# Designing a minibinder against an Actinomycetes head decoration protein

The target is a head decoration protein from Actinomycetes, possibly a single domain of it.

Target sequence: MSPIADNLSNTAENRALDWLMGNATTAPTTPLKVALVTANGSDTTAGTEVTGGSYARKNMTVAAATNGATSNSADLSWTGMPAATVVGVEVWDNAGTPVRLWYGALTTPRTVAAGDELKIVAGSLSFSLA

Starting minibinder: SSSRRYSFSMELRVRPGASPEAAAAFRRRAERGAKLLRKLLRRQKSEARARELVEYFRELMERRAREGKIPPFDLHLKLS

Backbone model:
């Protein structure tokens, strides 16, 4: 499983342009969190997030970017999952009203039973502007 | 993702009167912004959003000029 959260939300695109062009911008509030979805969203609309069990968004750390790309630098593990078929991931910031920044489909959906663990190993969740 | 890849062309002229340092700094920032915009355009799924991004970039530059943060300029952007 090599998920690629390679799509930026429209908000993230505008903020990236603001930052690089020297406008006032809102930095993502850290830590960034990874959400799991059972239906993928779009550039404007979030997907349908997993609910139930012990599921909660997980804090993510990323490697320093190289050649316009980076990845999660530590494992992401959800234990006590509800029964679900996970089709994608999203990256949200940690603001009081969280902002979705990235999203992407899993290459292969993952079906888990209640109580299962879903794990994304370090380096396997990729982000790229190439 | 879209089967069509979007790009754009930019013609930028800094009007006379700016110091050489201010004109150079503005051109460098505009070129960095244009590089990011090209990367974002290649990823767009619709022409409408691609046009929105190009227009957003133009408005960013025009606003900064109105605020006195960059020198006056002429700019032509064309989505392709």
């Amino acid at each position: 499983m090599s998920p690629i959260a390679d799509n930026l939300s429209n908000t993230a695109e505008n903020r990236a342009l603001d930052w690089l062009m020297g406008n006032a911008t809102t930095a993502p509030t850290t830590p960034l969190k990874v959400a799991l979805v059972t239906a993928n969203g779009s550039d404007t609309t979030a997907g349908t997030e997993v609910t139930g069990g012990s599921y909660a968004r997980k804090n993510m750390t990323v490697a320093a970017a190289t050649n316009g790309a980076t990845s999660n630098s530590a494992d992401l593990s959800w234990t006590g999952m509800p029964a679900a078929t996970v089709v994608g991931v999203e990256v949200w910031d940690n603001a009081g009203t969280p902002v979705r920044l990235w999203y992407g489909a899993l290459t292969t959906p993952r079906t888990v039973a209640a109580g299962d663990e879903l794990k994304i190993v370090a380096g396997s969740l990729s982000f790229s502007l190439a | 993702s879209s089967s069509r890849r979007y790009s754009f062309s930019m013609e930028l002229r800094v009007r006379p009167g700016a110091s050489p340092e201010a004109a150079a700094a503005f051109r460098r920032r505009a070129e960095r912004g244009a590089k990011l915009l090209r990367k974002l355009l290649r990823r767009q799924k619709s022409e409408a959003r691609a046009r929105e991004l190009v227009e957003y970039f133009r408005e960013l530059m025009e606003r900064r000029a109105r605020e006195g943060k960059i020198p006056p300029f002429d700019l032509h952007l064309k989505l392709s």

None of these binders has been made or tested, so every structure and binding effect described here is a prediction.

## 1. What do R29K and Y56D do together?

The binder's Arg29, in its first helix, hydrogen-bonds to the backbone of target Leu20 and rests against Met21 and Gly22. Tyr56, in its second helix, lies across target Asn14, Leu17 and Asp18 and hydrogen-bonds to Asp18.

Computed binding goes down, and the design has no reliable placement on the target. Lysine is shorter than arginine, while aspartate removes a ring and puts negative charge near target Asp18. Either could be responsible.

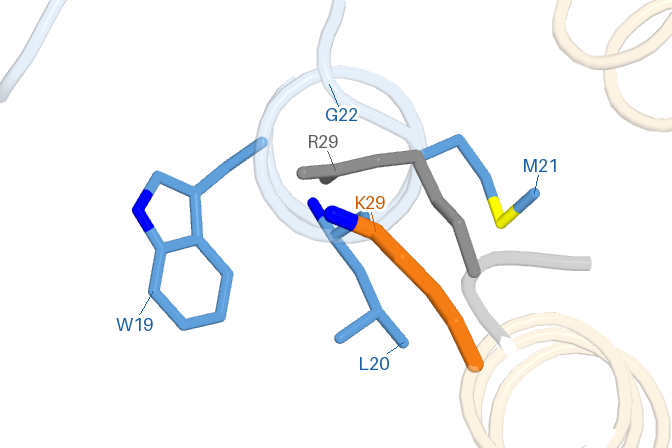
R29K near target Leu20, Met21 and Gly22, with the old side chain in gray, the new one in orange and target residues in blue. Only one of the repeated predictions is pictured each time, with dashes for its possible hydrogen bonds; the discussion ignores those that don't recur across predictions.

## 2. How does L40Q affect binding?

Leu40, in the binder's first helix, sits against target Glu13 and Leu17.

With glutamine there, the design is expected to be a weaker binder than the starting one. Its position on the target becomes uncertain, perhaps because a polar amide is a poor partner for the greasy side chain of Leu17.

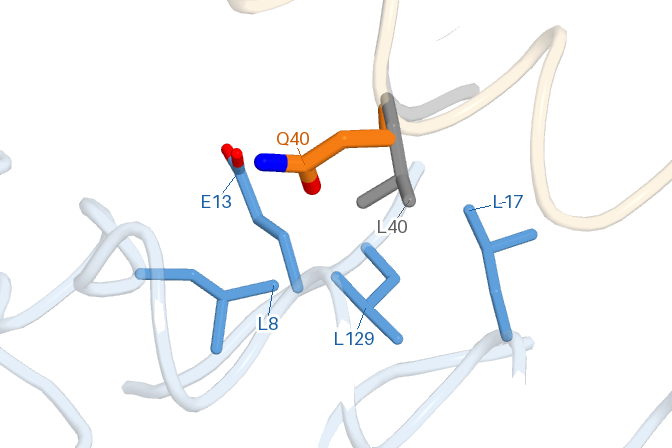
L40Q laid onto the earlier design's pose, with target Leu8, Glu13, Leu17 and Leu129.

## 3. What comes of pairing L53S with Y56R?

Both substitutions fall in the binder's second helix, where Leu53 touches target Glu13 and Tyr56 covers Asn14, Leu17 and Asp18.

The pair lowers computed binding and leaves no trustworthy model of the complex. Arginine could in principle pair with Asp18, but losing the ring and shrinking residue 53 may remove too much packing. The two effects cannot be separated.

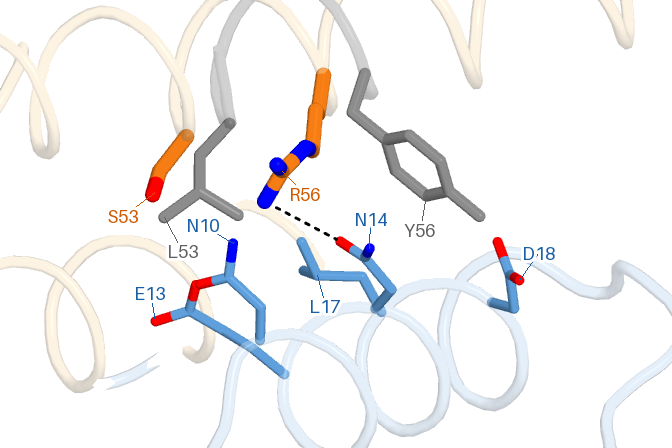
L53S and Y56R beside target Glu13, Asn14, Leu17 and Asp18.

## 4. What happens with F57W?

Phe57, also in the binder's second helix, leans on target Met21.

The tryptophan version is expected to be a weaker binder, and it settles into no convincing arrangement. Aromatic rings generally suit methionine, so the larger double ring may simply fit this space poorly.

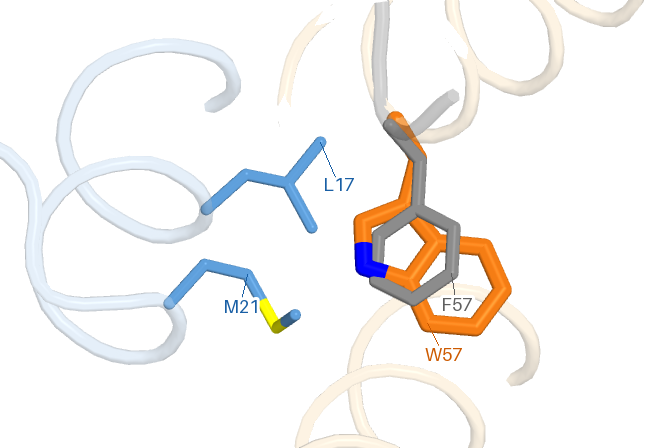
F57W next to target Leu17 and Met21.

## 5. What does L40V change?

This substitution keeps binder position 40 hydrophobic but shortens the leucine that meets target Glu13 and Leu17.

Computed binding drops, again without a dependable pose. Valine has less reach and is less comfortable in a helix. Taken with glutamine, it suggests that leucine's shape matters as well as its greasiness.

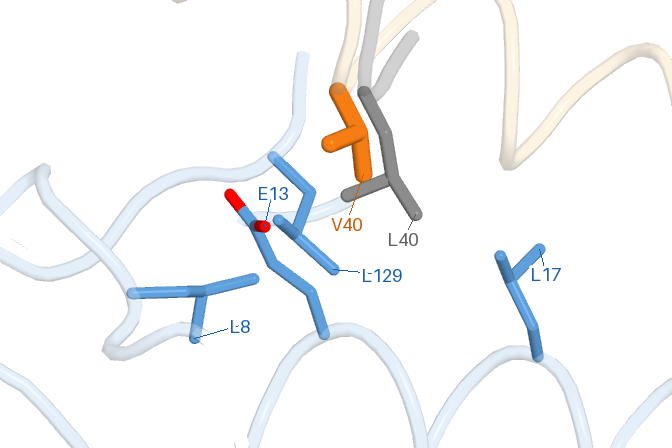
L40V with target Leu8, Glu13, Leu17 and Leu129.

## 6. Where do Q44M and K45P lead?

In the loop between the binder's helices, Gln44 hydrogen-bonds to target Glu13, and Lys45 forms a salt bridge with target Asp43.

The result is expected to be a weaker binder, and how it would dock is unclear. Neither new side chain can reproduce those polar interactions, and proline also restricts the backbone, so several causes are plausible.

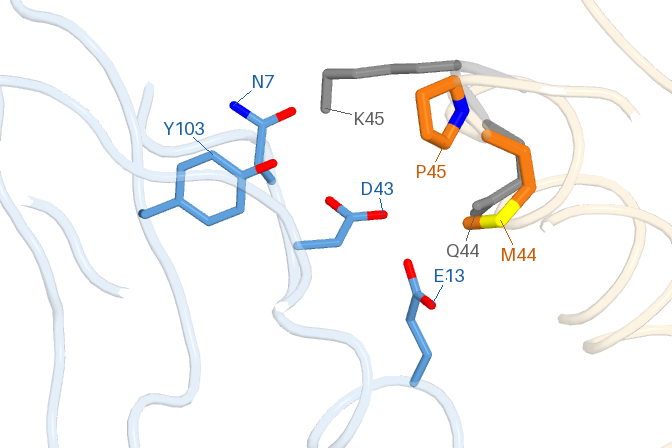
Q44M and K45P near target Asn7, Glu13 and Asp43.

## 7. How does the design respond to L53K?

The binder's Leu53 has only a packing contact with Glu13, an acidic residue on a target helix.

Computed binding goes up sharply, and this becomes the best design so far. Lys53 forms a salt bridge with target Glu13, hydrogen-bonds to Asn10 and Asn14, and lies against Glu13 and Leu17. Lysine probably suits the spot because its carbon chain can pack while its charged tip satisfies the polar groups.

Nearby, binder Arg49 trades its salt bridge with Glu13 for one with target Asp43 and loses some contact with Asn10. Binder Arg63 gains a salt bridge with target Asp18.

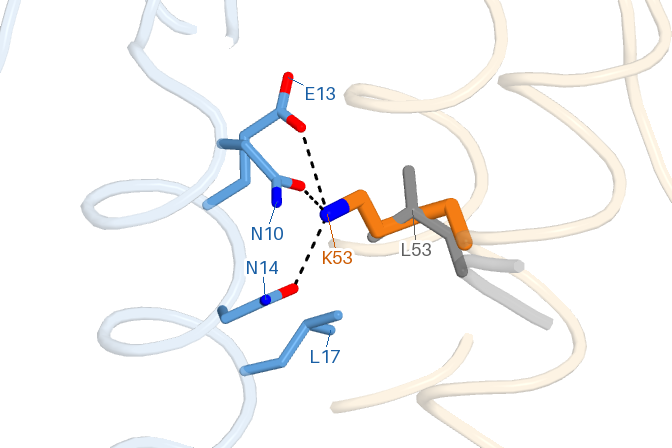
L53K among target Asn10, Glu13, Asn14 and Leu17.

## 8. What is the effect of L36F?

With Lys53 carried forward, this design alters Leu36 in the binder's first helix, which nestles against target Ala16, Leu17 and Leu20.

Computed binding goes down. Phe36 keeps those neighbors and reaches target Leu129, and binder Leu60 picks up target Asn23, but the salt bridge from binder Arg63 to Asp18 disappears. The ring may shift the binder a little, though the contacts do not settle the cause.

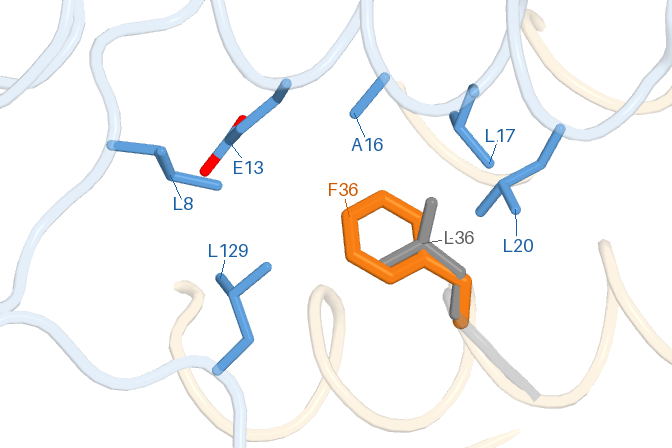
L36F against target Ala16, Leu17, Leu20 and Leu129.

## 9. What follows from L36A and R64A?

The binder's Leu36 covers the hydrophobic patch just described. Arg64, in the second helix, hydrogen-bonds to the backbone of target Met21 and Gly22, touches Gly22, and both touches and hydrogen-bonds to Asn23.

This design is expected to be a much weaker binder than the best so far, and it has no credible pose. The alanines presumably strip away both hydrophobic packing and a polar anchor, in shares that remain unknown.

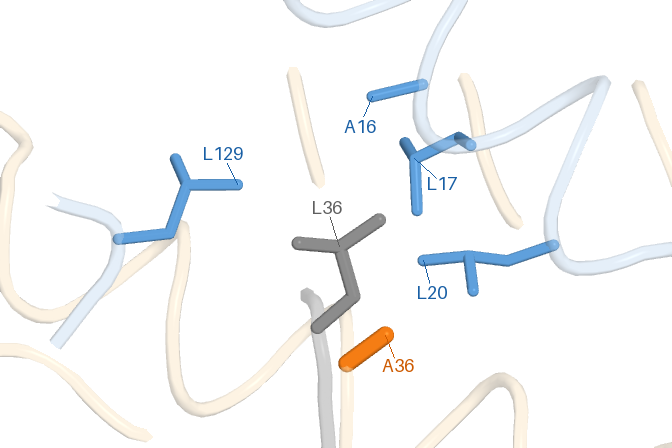
L36A with target Ala16, Leu17, Leu20 and Leu129.

## 10. What difference does L60I make?

In the best design so far, Leu60 of the binder's second helix contacts target Leu17 and Met21.

Isoleucine raises computed binding and is carried forward. It keeps both contacts and also presses against target Asp18. Since the two side chains are isomers, the gain likely comes from shape, with the branch sitting closer to the backbone.

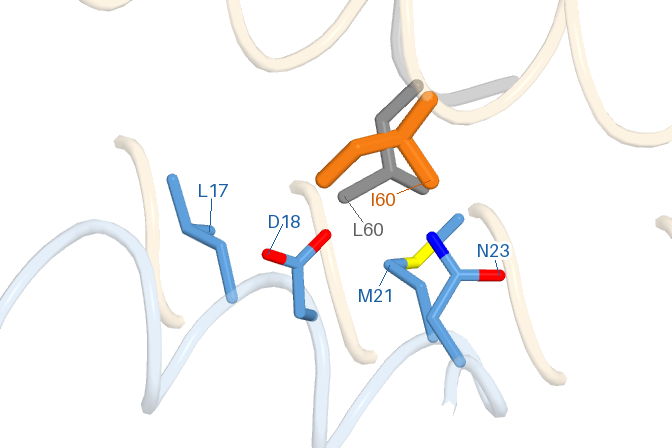
L60I beside target Leu17, Asp18, Met21 and Asn23.

## 11. How do Y6F and Q44H play out?

Both binder positions lie in loops. Tyr6 has no lasting contact with the target, while Gln44 hydrogen-bonds to target Glu13.

The design is expected to be a stronger binder and becomes the best so far, with both substitutions retained. Neither Phe6 nor His44 holds a steady contact, but binder Lys45 gains a salt bridge with Glu13. Removing the glutamine may free that acid for the lysine, although neither substitution can be credited alone.

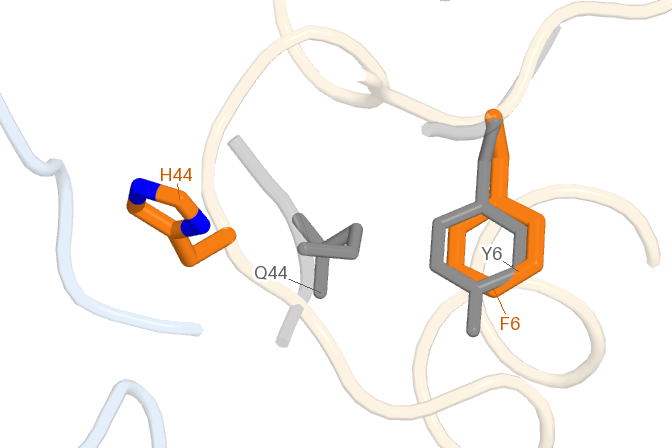
Y6F and Q44H with the old binder laid onto the new pose and no target residue close enough to draw.

## 12. What does K53H do?

The binder's Lys53 bonds with target Asn10, Glu13 and Asn14 and packs against Glu13 and Leu17.

Computed binding falls steeply. His53 only touches and hydrogen-bonds to Glu13. Binder Arg49 now rests on Asn10 but loses its salt bridge with target Asp43, and binder Ile60 and Arg63 both lose Asp18. Histidine is shorter and mostly uncharged at neutral pH, which suggests that this site needs lysine's reach and charge.

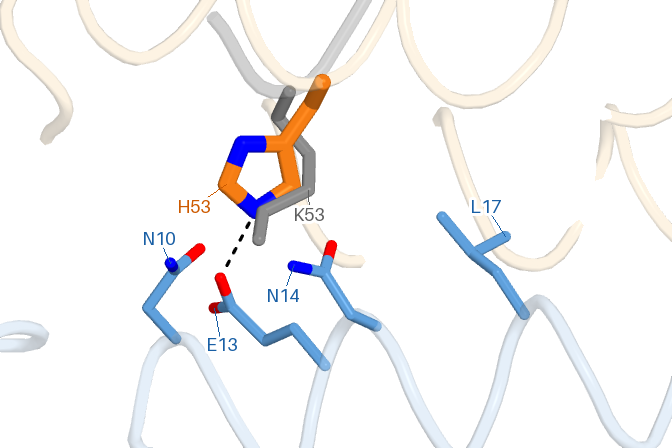
K53H among target Asn10, Glu13, Asn14 and Leu17.

## 13. How does I60R fare?

The binder's Ile60 sits against the hydrophobic Leu17 and Met21 of the target and the acidic Asp18.

The arginine version is expected to be a far weaker binder. Arg60 forms a salt bridge with Asp18 and touches Asn23, but it abandons Leu17 and Met21, and binder Arg63 loses its own bridge to Asp18. The design appears to sacrifice hydrophobic packing for a charge pair it already had.

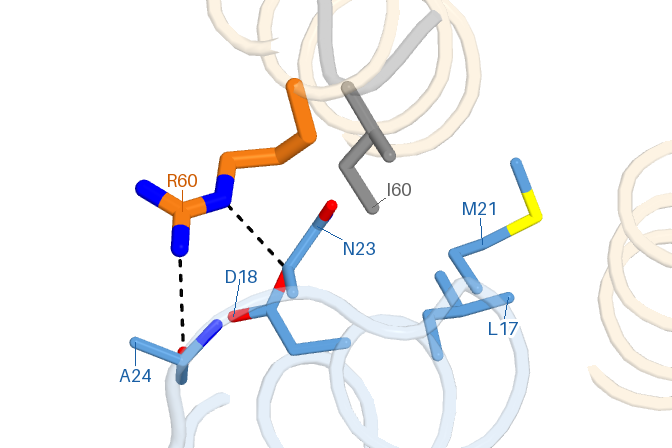
I60R near target Leu17, Asp18, Met21 and Asn23.

## 14. What is the joint effect of R32E and R43Y?

Arg32, in the binder's first helix, only grazes target Leu20. Arg43, in the following loop, hydrogen-bonds to the backbone of target Asp6 and Ser128.

Computed binding is essentially unchanged, and neither substitution is kept. Glu32 remains on the fringe, which may be why the charge reversal is tolerated. Tyr43 preserves the hydrogen bonds and adds packing against target Asp6, Asn7 and Leu129.

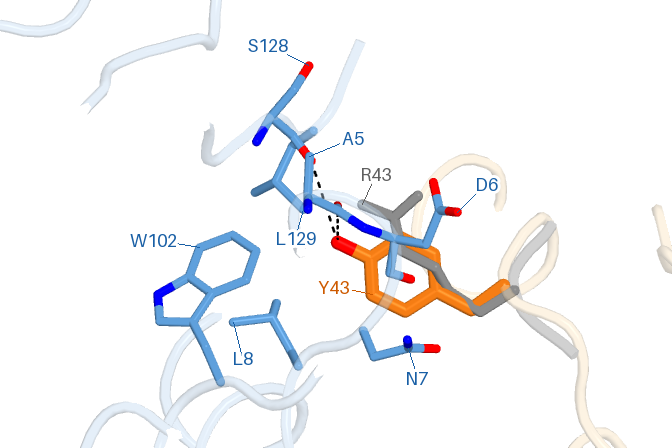
R43Y with target Asp6, Asn7, Ser128 and Leu129.

## 15. What does L36F do in this background?

The binder now carries Phe6, His44 and Ile60, and its Leu36 still meets target Ala16, Leu17 and Leu20.

This time computed binding holds about level, and leucine stays. Phe36 again reaches target Leu129. Binder Arg49 gains contact with target Thr44, while binder Arg43 loses its hydrogen bond to Ser128. The ring's effect seems to depend on its surroundings, but the extra contact brings no predicted gain in either design.

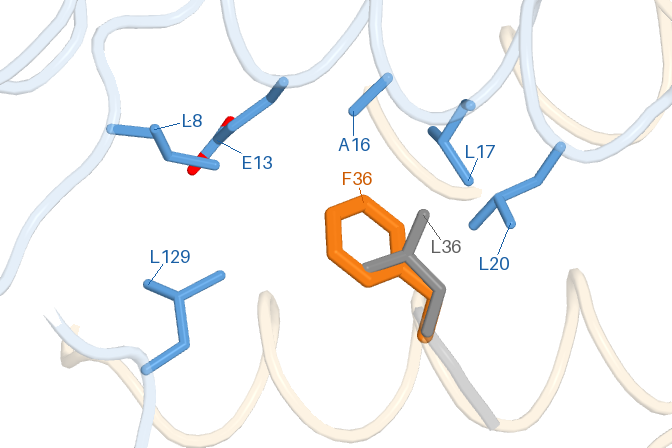
L36F beside target Ala16, Leu17, Leu20 and Leu129.

## 16. What happens when L37V joins Y56W?

Leu37, in the binder's first helix, just brushes target Leu17. Binder Tyr56 now lies against target Asn14 and Asp18, hydrogen-bonding to the latter.

Computed binding goes down a long way. Yet both Val37 and Trp56 pack against Leu17, and Trp56 keeps the tyrosine's contacts. The only visible loss is the hydrogen bond from binder Arg64 to target Asn23, so the contacts hardly explain the size of the drop or which substitution causes it.

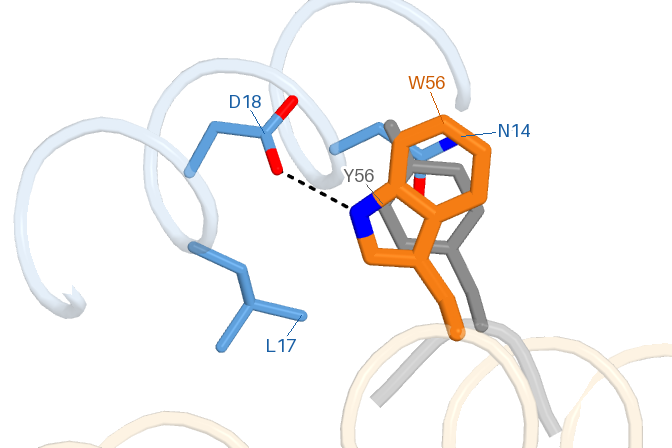
Y56W against target Asn14, Leu17 and Asp18.

## 17. What does R43Y do alone?

Here binder Arg32 stays, and only Arg43, with its hydrogen bonds to the backbone of target Asp6 and Ser128, is replaced.

The design is expected to bind about as well as the best so far, which remains in place. Tyr43 keeps those bonds and rests on Asp6 and Asn7, while binder Lys39 gains a hydrogen bond to the backbone of target Ala130. A positive charge seems unnecessary at this position.

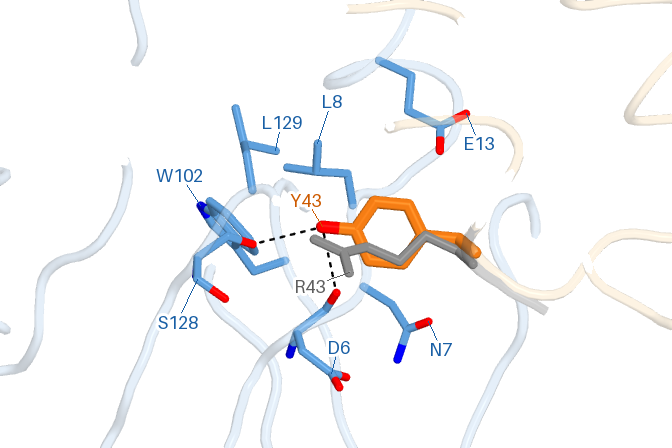
R43Y near target Asp6, Asn7, Ser128 and Leu129.

## 18. And what about R43L?

This substitution swaps the same binder arginine, bonded to target Asp6 and Ser128, for a side chain with no polar groups.

Computed binding hardly moves, and arginine is retained. Leu43 loses the hydrogen bonds and settles against target Leu8 and Leu129 instead. Hydrophobic packing may make up the difference, or the position may contribute little either way.

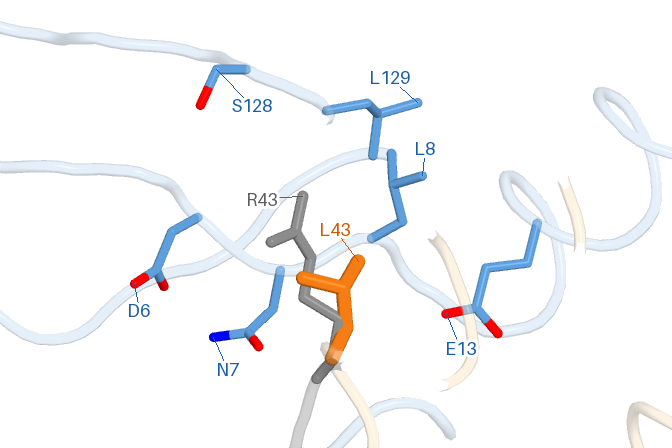
R43L with target Asp6, Leu8, Ser128 and Leu129.

## What does this target want from a binder?

The best design overall is design 11, which carries Y6F, Q44H, L53K and L60I. It is expected to be a much stronger binder than the starting design, and its interface is predicted with confidence.

Final minibinder: SSSRRFSFSMELRVRPGASPEAAAAFRRRAERGAKLLRKLLRRHKSEARAREKVEYFREIMERRAREGKIPPFDLHLKLS

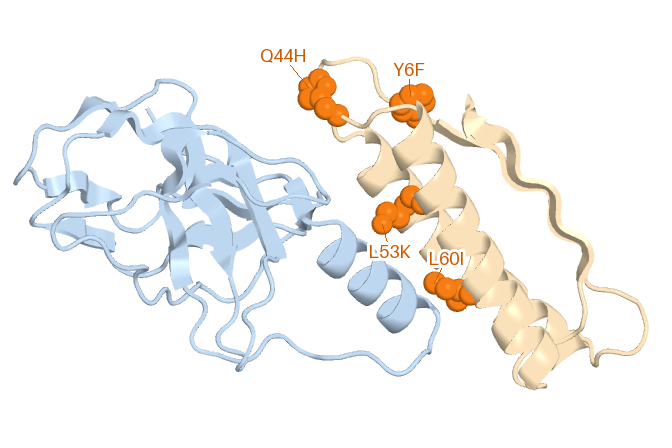
The final complex, with the target in pale blue, the binder in pale orange and the side chains that differ from the start as orange spheres.

The predictions favor a binder that covers the hydrophobic face of the target's helix, formed by Ala16, Leu17, Leu20 and Met21. In this binder, that means leucine at 36 and 40, phenylalanine at 57 and isoleucine at 60, with Met61 also resting on Met21.

Around that face, they favor long, positively charged side chains. The clearest case is binder Lys53, which serves target Asn10, Glu13 and Asn14 at once. Binder Lys45, Arg49 and Arg63 pair with the target's acidic Glu13, Asp43 and Asp18, while Arg29 and Arg64 hold the target backbone from Leu20 to Gly22. Binder Tyr56 looks worth keeping beside Asp18, though it is only ever replaced alongside another substitution. Binder position 43 accepts arginine, tyrosine or leucine.

The predictions argue against a polar or shorter residue at binder position 40, histidine at 53, tryptophan at 57 and arginine at 60. They give no reason to enlarge Leu36, and they warn against cutting both Leu36 and Arg64 back to alanine.